The surface covered by this minibinder was a patch of helices, strands and loops, where hydrophobic side chains lay among charged and polar ones. It belonged to our target, a DUF2529 domain-containing protein from Bacillaceae.

The target sequence: MFKIFSTQLNGYFTRISQNEEANIEDSARLLAQAMIGDGTIYLHGTKEMEGVVCEALYGAEPLKNAKRLFEGEAKANVTSADRVLLISRSSTDEEIISLAKNFQEEGNFIVGISALQEGEQSLEQFTDVHIDTKLLKALIPDDDGSRYGFPSLMIALFAYHNLKFTIDEIMNEYE

The starting binder, 71 residues long: SPFTELLIELTELGALLFKDAEDARAYQERMLERYARRNSGRSEEDRAQIREAEPAARERLEELIREREAQ

Folding the sequences together gives this model.
């Protein structure tokens, strides 16, 4: 059980490291602009992706200049100096797409993290840079041909940590 | 136009985060292309204003590169 899960999970980490490096770099550079411009990085994650927001705000190594997009039901007033990071399990998440479209219309710059999925609309269409977490199918086959184990948050956290390390590297070179 | 102001600001902040001029240029071209693509659903007036803003943003980057190299 653990070996199958670990092997499959490491496969996603490897694919993200290999195939999303350029998107992570461009995302990091866009988000770092809030740090040098004395702005805020506003974070929002739907469902289990709130875990990424918690890691960014309350983890052992918090993301500088980061705040929640929502304080209760009140949405922050996002300025041109700010940047927005939106996280969802699937790129077809209707709430996250709606937010991205509104920020785009307001002239805000947005990074998205989600698994790219075909649909009428996709988060990637409405963000300046998108990081694909790639998980669209449960990891572990069952005896009846079904599958289970859908560690979307673990994979999103891996993408987030690589993004954070890249931001830190960029800021070290700037300072 | 408001698009010009946004793309110039993006360019100015982006340029500060690069030491290599070629990397800054490549980043700018990717970001301009992405911006135009994600705004392809806007009115033709807005799309035209975005296209007109691109040369101004490119010129601003080259100005910043020249200033940095002269220091």
């Amino acid at each position: 059980m653990f070996k199958i899960f670990s092997t499959q999970l490491n496969g996603y980490f490897t694919r993200i490291s290999q195939n999303e490096e350029a998107n992570i770099e461009d995302s990091a550079r866009l988000l770092a602009q809030a740090m040098i411009g004395d702005g805020t990085i506003y974070l929002h994650g739907t469902k289990e992706m709130e875990g990424v927001v918690c890691e960014a705000l309350y983890g052992a190594e918090p993301l500088k200049n980061a705040k929640r997009l929502f304080e209760g039901e009140a949405k922050a007033n996002v300025t041109s100096a700010d940047r927005v990071l939106l996280i969802s399990r699937s790129s077809t998440d209707e709430e996250i797409i709606s937010l991205a479209k509104n920020f785009q219309e307001e002239g805000n710059f947005i990074v998205g993290i989600s698994a790219l999925q075909e649909g009428e609309q996709s988060l990637e269409q409405f963000t300046d840079v998108h990081i694909d977490t790639k998980l669209l199918k449960a990891l572990i086959p069952d005896d009846d041909g079904s599958r289970y184990g859908f560690p979307s948050l673990m994979i999103a956290l891996f993408a987030y940590h690589n993004l954070k390390f890249t931001i830190d590297e960029i800021m070290n070179e700037y300072e | 136009s408001p698009f010009t102001e946004l793309l110039i600001e993006l360019t100015e902040l982006g340029a500060l985060l690069f030491k290599d001029a070629e990397d800054a240029r490549a980043y700018q071209e990717r970001m301009l292309e992405r911006y135009a693509r994600r705004n392809s659903g806007r009115s033709e007036e807005d799309r035209a204003q975005i296209r007109e803003a691109e040369p101004a943003a490119r010129e601003r980057l080259e100005e910043l590169i020249r200033e940095r190299e002269a220091q």

Each step made swaps in the best design so far. All structures and binding outcomes here were computed, and none was measured.

## Step 1: L13Y and R38Q

Here's what L13Y and R38Q did: they lowered predicted affinity. In the binder's second helix, Arg38 had formed a salt bridge with target Asp128 and hydrogen bonds to Gln104 and Asn108. The shorter, neutral glutamine held no steady contact. In the first helix, Tyr13 traded target Ile36 for Gly37. Either loss could have mattered, and neither swap was kept.

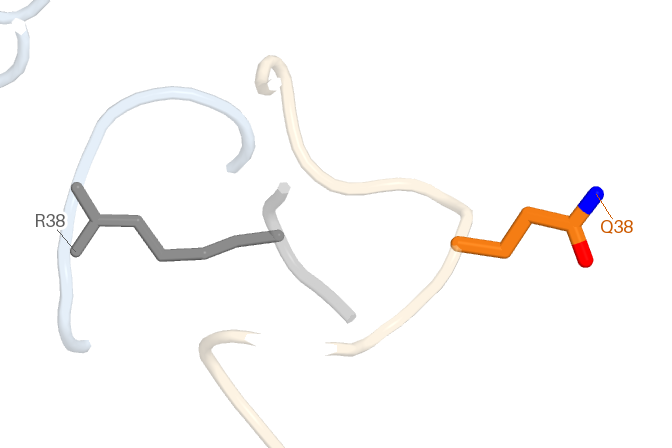
R38Q, with the old binder laid onto the new pose, the old side chain gray and the new orange; target residues, blue elsewhere, are too distant to draw. In every panel, a dashed line is a polar contact in that particular model; a bond that most other predictions lack is treated as absent in the text.

## Step 2: L16M and F18W

With L16M and F18W installed, the binder was predicted to be far inferior. Its Met16 kept target Ile36 and added Tyr174. But in its loop, Trp18 only grazed target Arg29, where phenylalanine had packed, and binder Leu17 lost its backbone hydrogen bond to that arginine. Perhaps the larger ring fitted poorly.

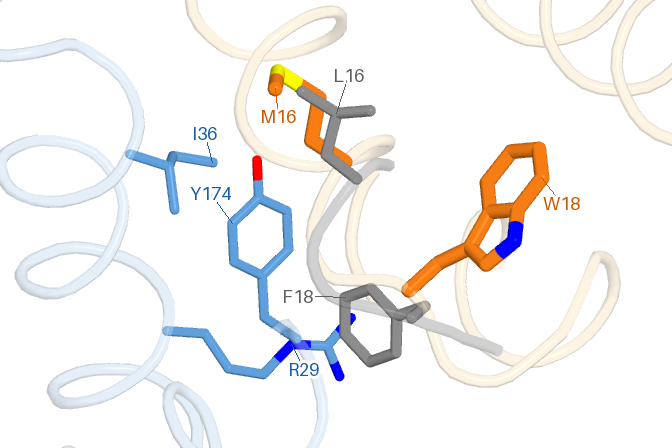
L16M and F18W beside target Arg29, Ile36 and Tyr174.

## Step 3: L6W and E9W

Under L6W and E9W, computed affinity moved sharply downward. In the binder's first helix, Leu6 had rested against target Gly107, and Glu9 had hydrogen-bonded to target Ser80. The variant could not be placed reliably, so crowding by the tryptophans was only a guess.

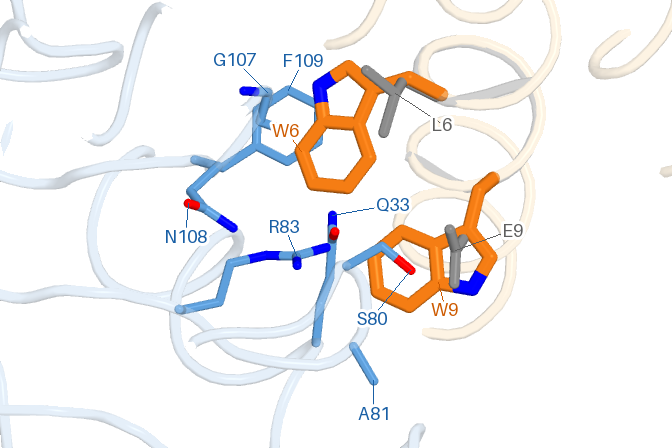
L6W and E9W laid onto the earlier pose, near target Ser80, Gly107 and Phe109.

## Step 4: F3Y and L10A

Introducing F3Y and L10A raised predicted binding, and both first-helix swaps were carried forward. Position 3 had no lasting target contact before or after, while Ala10 sat against target Phe109 as leucine had. A smaller side chain may have eased the fit, but the contacts did not explain the gain.

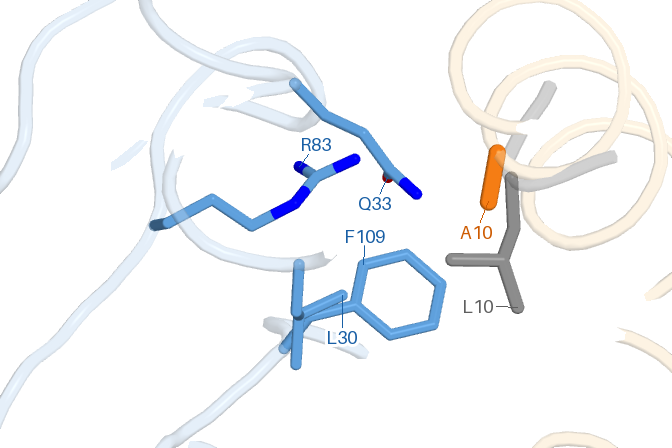
L10A with target Leu30, Gln33, Arg83 and Phe109.

## Step 5: R34H and R38I

The model said R34H and R38I greatly weakened the interface, and no dependable pose emerged. These second-helix arginines had formed salt bridges with target Asp26 and Asp128, respectively. Histidine is mostly neutral and isoleucine nonpolar, so the acids probably lost their partners.

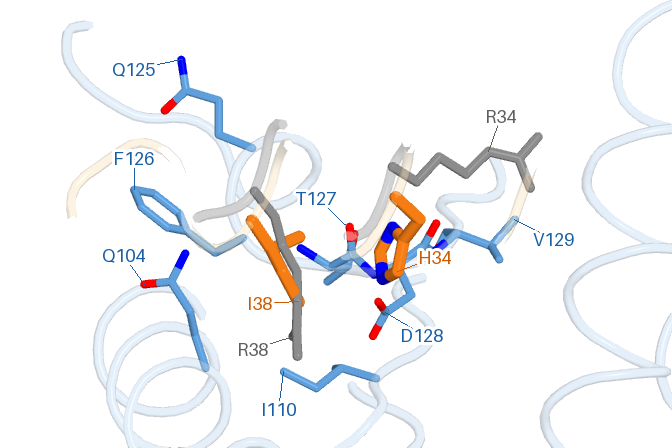
R34H and R38I laid onto the earlier pose, near target Gln104, Phe126 and Asp128.

## Step 6: F18E and M31Y

What we got from F18E and M31Y was a steep decline in predicted binding. Binder Glu18 failed to hold target Arg29 despite its opposite charge. Binder Tyr31 lay against target Asp26, leaving the hydrophobic Leu30 and Val129 that methionine had covered. The pose shifted, and the first helix lost contacts too.

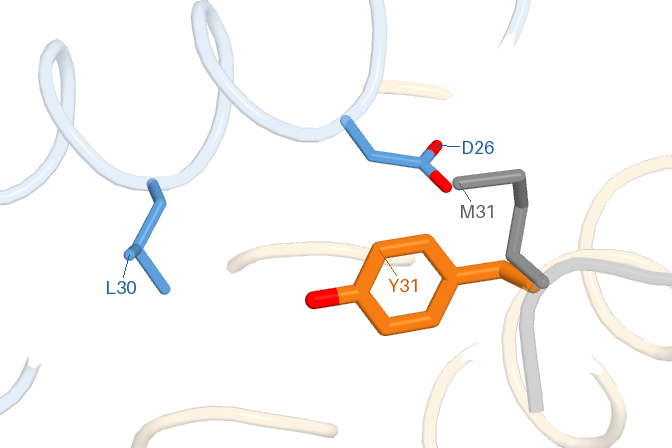
M31Y near target Asp26 and Leu30, with the old binder laid onto the new pose.

## Step 7: L7Y and E9P

Here's what L7Y and E9P did: they cut predicted affinity heavily. Binder Tyr7 only brushed target Asp128, and proline gave up the glutamate's hydrogen bond to target Ser80. The binder shifted, losing first-helix packing against target Phe109, Gln33 and Ile36. Proline lacks a backbone amide hydrogen and may have distorted that helix.

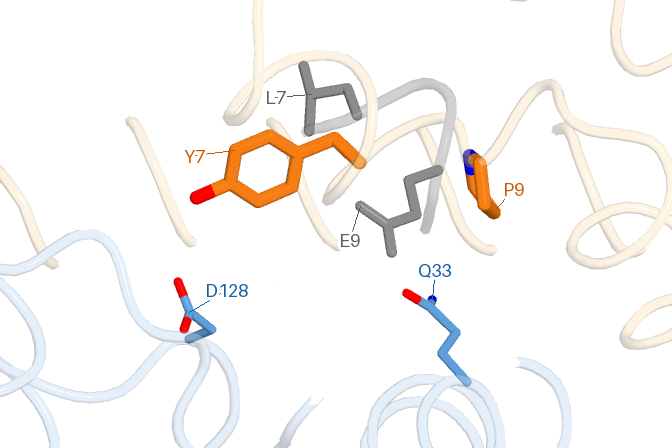
L7Y and E9P near target Gln33 and Asp128, with the old binder laid onto the new pose.

## Step 8: N39R and R42W

With N39R and R42W in place, the modelled binder proved much poorer. Its Arg39 lost asparagine's faint touch on target Gln104, and in the following loop Trp42 kept Gln104 but let go of Glu105. Binder Arg38 also parted from target Phe126, suggesting that the disturbance had spread.

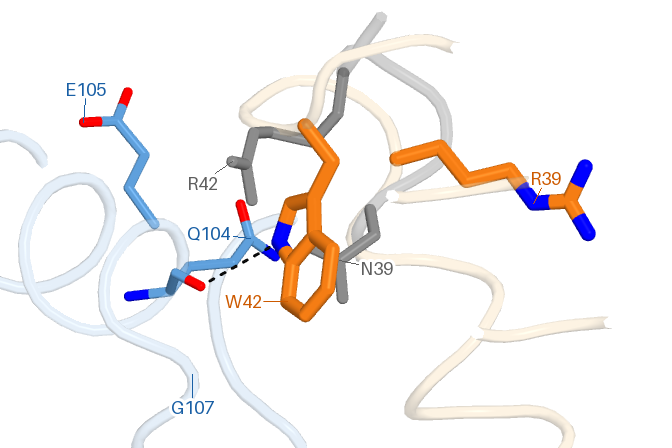
N39R and R42W with target Gln104, Glu105 and Gly107.

## Step 9: Y35H and R38W

Under Y35H and R38W, expected affinity fell a long way. Binder His35 stayed on target Phe109 and gained a hydrogen bond to Asp128. Tryptophan, however, kept none of Arg38's packing, hydrogen bonds or salt bridge with the target, a loss that probably outweighed the new bond.

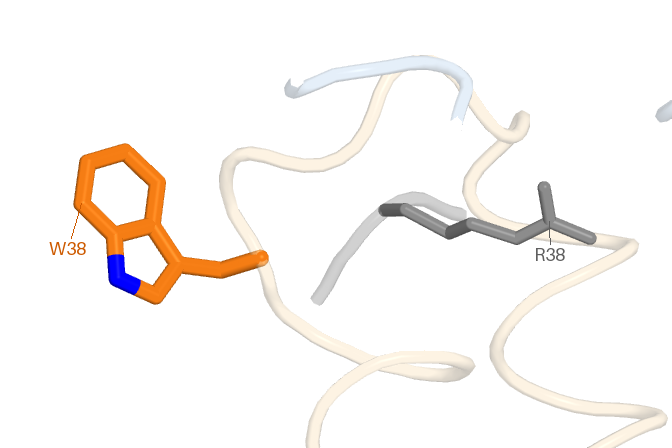
R38W, with the old binder laid onto the new pose and no target residue near enough to draw.

## Step 10: L16D and L17W

Introducing L16D and L17W lowered predicted binding severely. Binder Leu17 had nestled among target Ala32, Gln33, Ile36, Ile170 and Tyr174; of those, tryptophan retained only the isoleucines. Binder Asp16 left target Ile36 for Tyr174, and the pose shifted. Charge and bulk seemed ill suited to this largely hydrophobic patch.

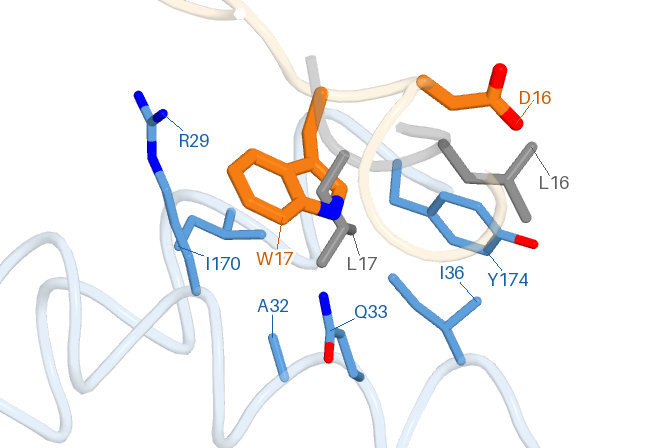
L16D and L17W among target Arg29, Ile36, Ile170 and Tyr174.

## Step 11: L17E and F18W

The model said L17E and F18W left the interface far weaker. Binder Glu17 hydrogen-bonded to the backbone of target Gln33 but lost Ala32 and Tyr174, and placing a charge against isoleucines was probably costly. Binder Trp18 again only skimmed target Arg29, and binder Arg38 lost its bonds to target Gln104 and Asn108.

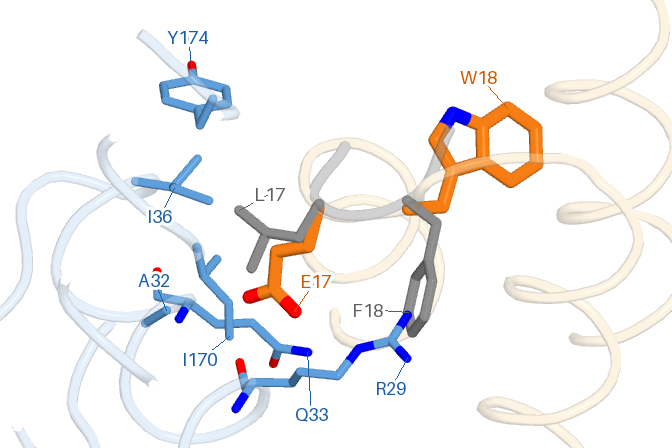
L17E and F18W among target Arg29, Gln33, Ile36 and Ile170.

## Step 12: M31F and N39H

What we got from M31F and N39H was improved predicted binding over the step 4 design, and both were kept. Binder Phe31 moved from target Leu30 and Val129 to Phe109 and Asp128, plausibly pairing aromatic rings. Binder His39 packed against target Gln104, which asparagine had hardly reached, and binder Arg34 gained contacts with target Asn23 and Val129. Neither swap could claim the credit alone.

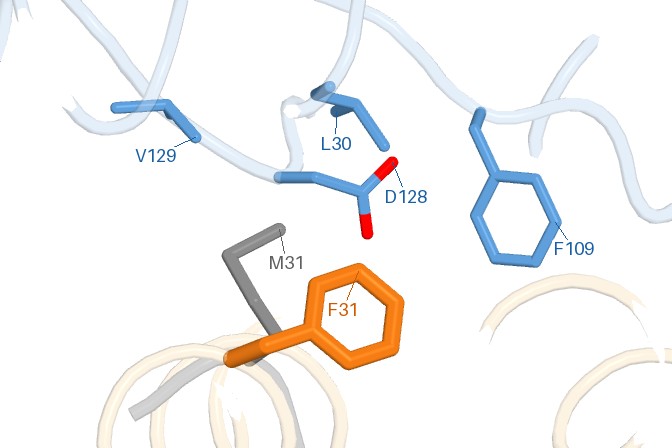
M31F with target Leu30, Phe109, Asp128 and Val129.

## Step 13: L6Q and E33A

Here's what L6Q and E33A did: they reduced predicted affinity. Binder Gln6 still lay against target Gly107, and binder position 33 had no stable contact either way. Binder Arg42 slipped off target Glu105, but the local contacts offered little explanation.

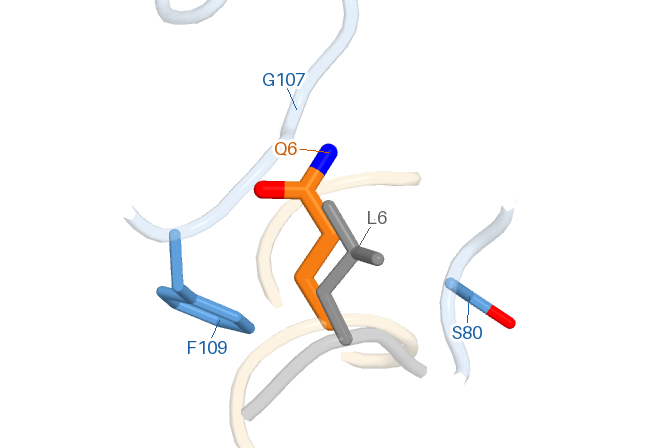
L6Q near target Ser80, Gly107 and Phe109.

## Step 14: L6Q and L16K

With L6Q and L16K installed, the binder was predicted to be inferior to the best design so far. The new side chains still met target Gly107 and Ile36, though polar groups may have suited those spots less than leucine. Binder Leu17 lost its hydrogen bond to target Arg29, and binder Arg42 left target Gln104 and Glu105.

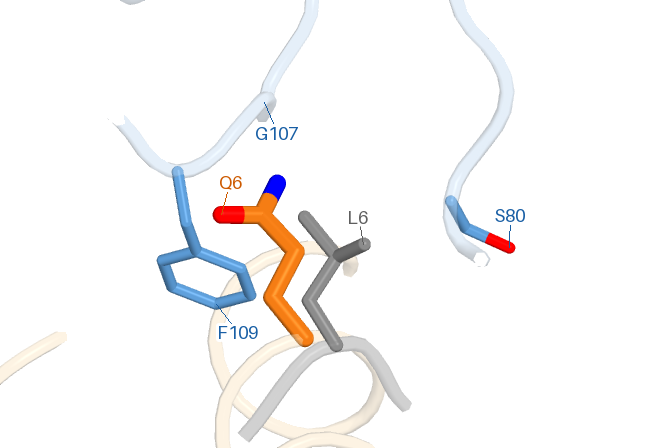
L6Q in this variant, beside target Ser80, Gly107 and Phe109.

## Step 15: K19S and F31L

Under K19S and F31L, computed affinity dropped steeply. In the binder's loop, Ser19 lost lysine's glancing contact with target Glu173. Binder Leu31 held target Phe109 but not Asp128, and binder Arg34 came away from target Val129. That fitted a role for the phenylalanine ring without isolating it.

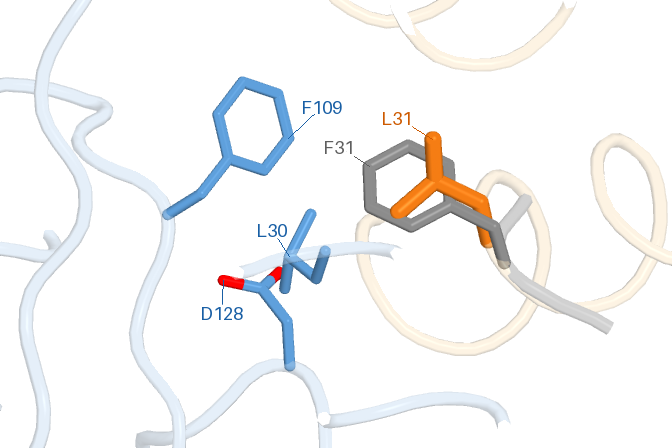
F31L with target Leu30, Phe109 and Asp128.

## The design and its target

The best design overall came from step 12. It carried F3Y, L10A, M31F and N39H, and was predicted to bind far better than the start.

Its sequence: SPYTELLIEATELGALLFKDAEDARAYQERFLERYARRHSGRSEEDRAQIREAEPAARERLEELIREREAQ

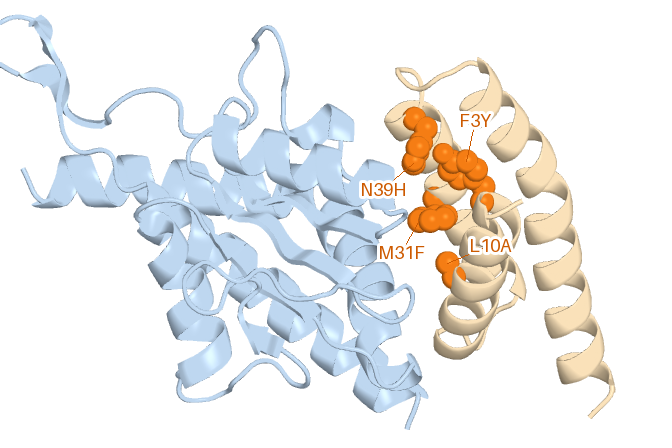
The final complex, with the target pale blue, the binder pale orange and side chains changed from the start as orange spheres.

So what did this target want? Because swaps came in pairs, each preference was an inference. Along the binder's first helix and loop, the predictions favored leucines at 13, 16 and 17 around target Ile36, Phe18 against target Arg29, Leu6 on target Gly107, and Glu9 bonding to target Ser80. They favored covering target Phe109 with a small Ala10 and the aromatic Phe31 and Tyr35.

On the binder's second helix, they favored arginines at 34 and 38 facing target Asp26 and Asp128, followed by binder His39 and Arg42 beside target Gln104. They disfavored pairs that replaced binder Arg38, put charge at 16 to 18, brought tryptophan into the interface, or set proline in the first helix.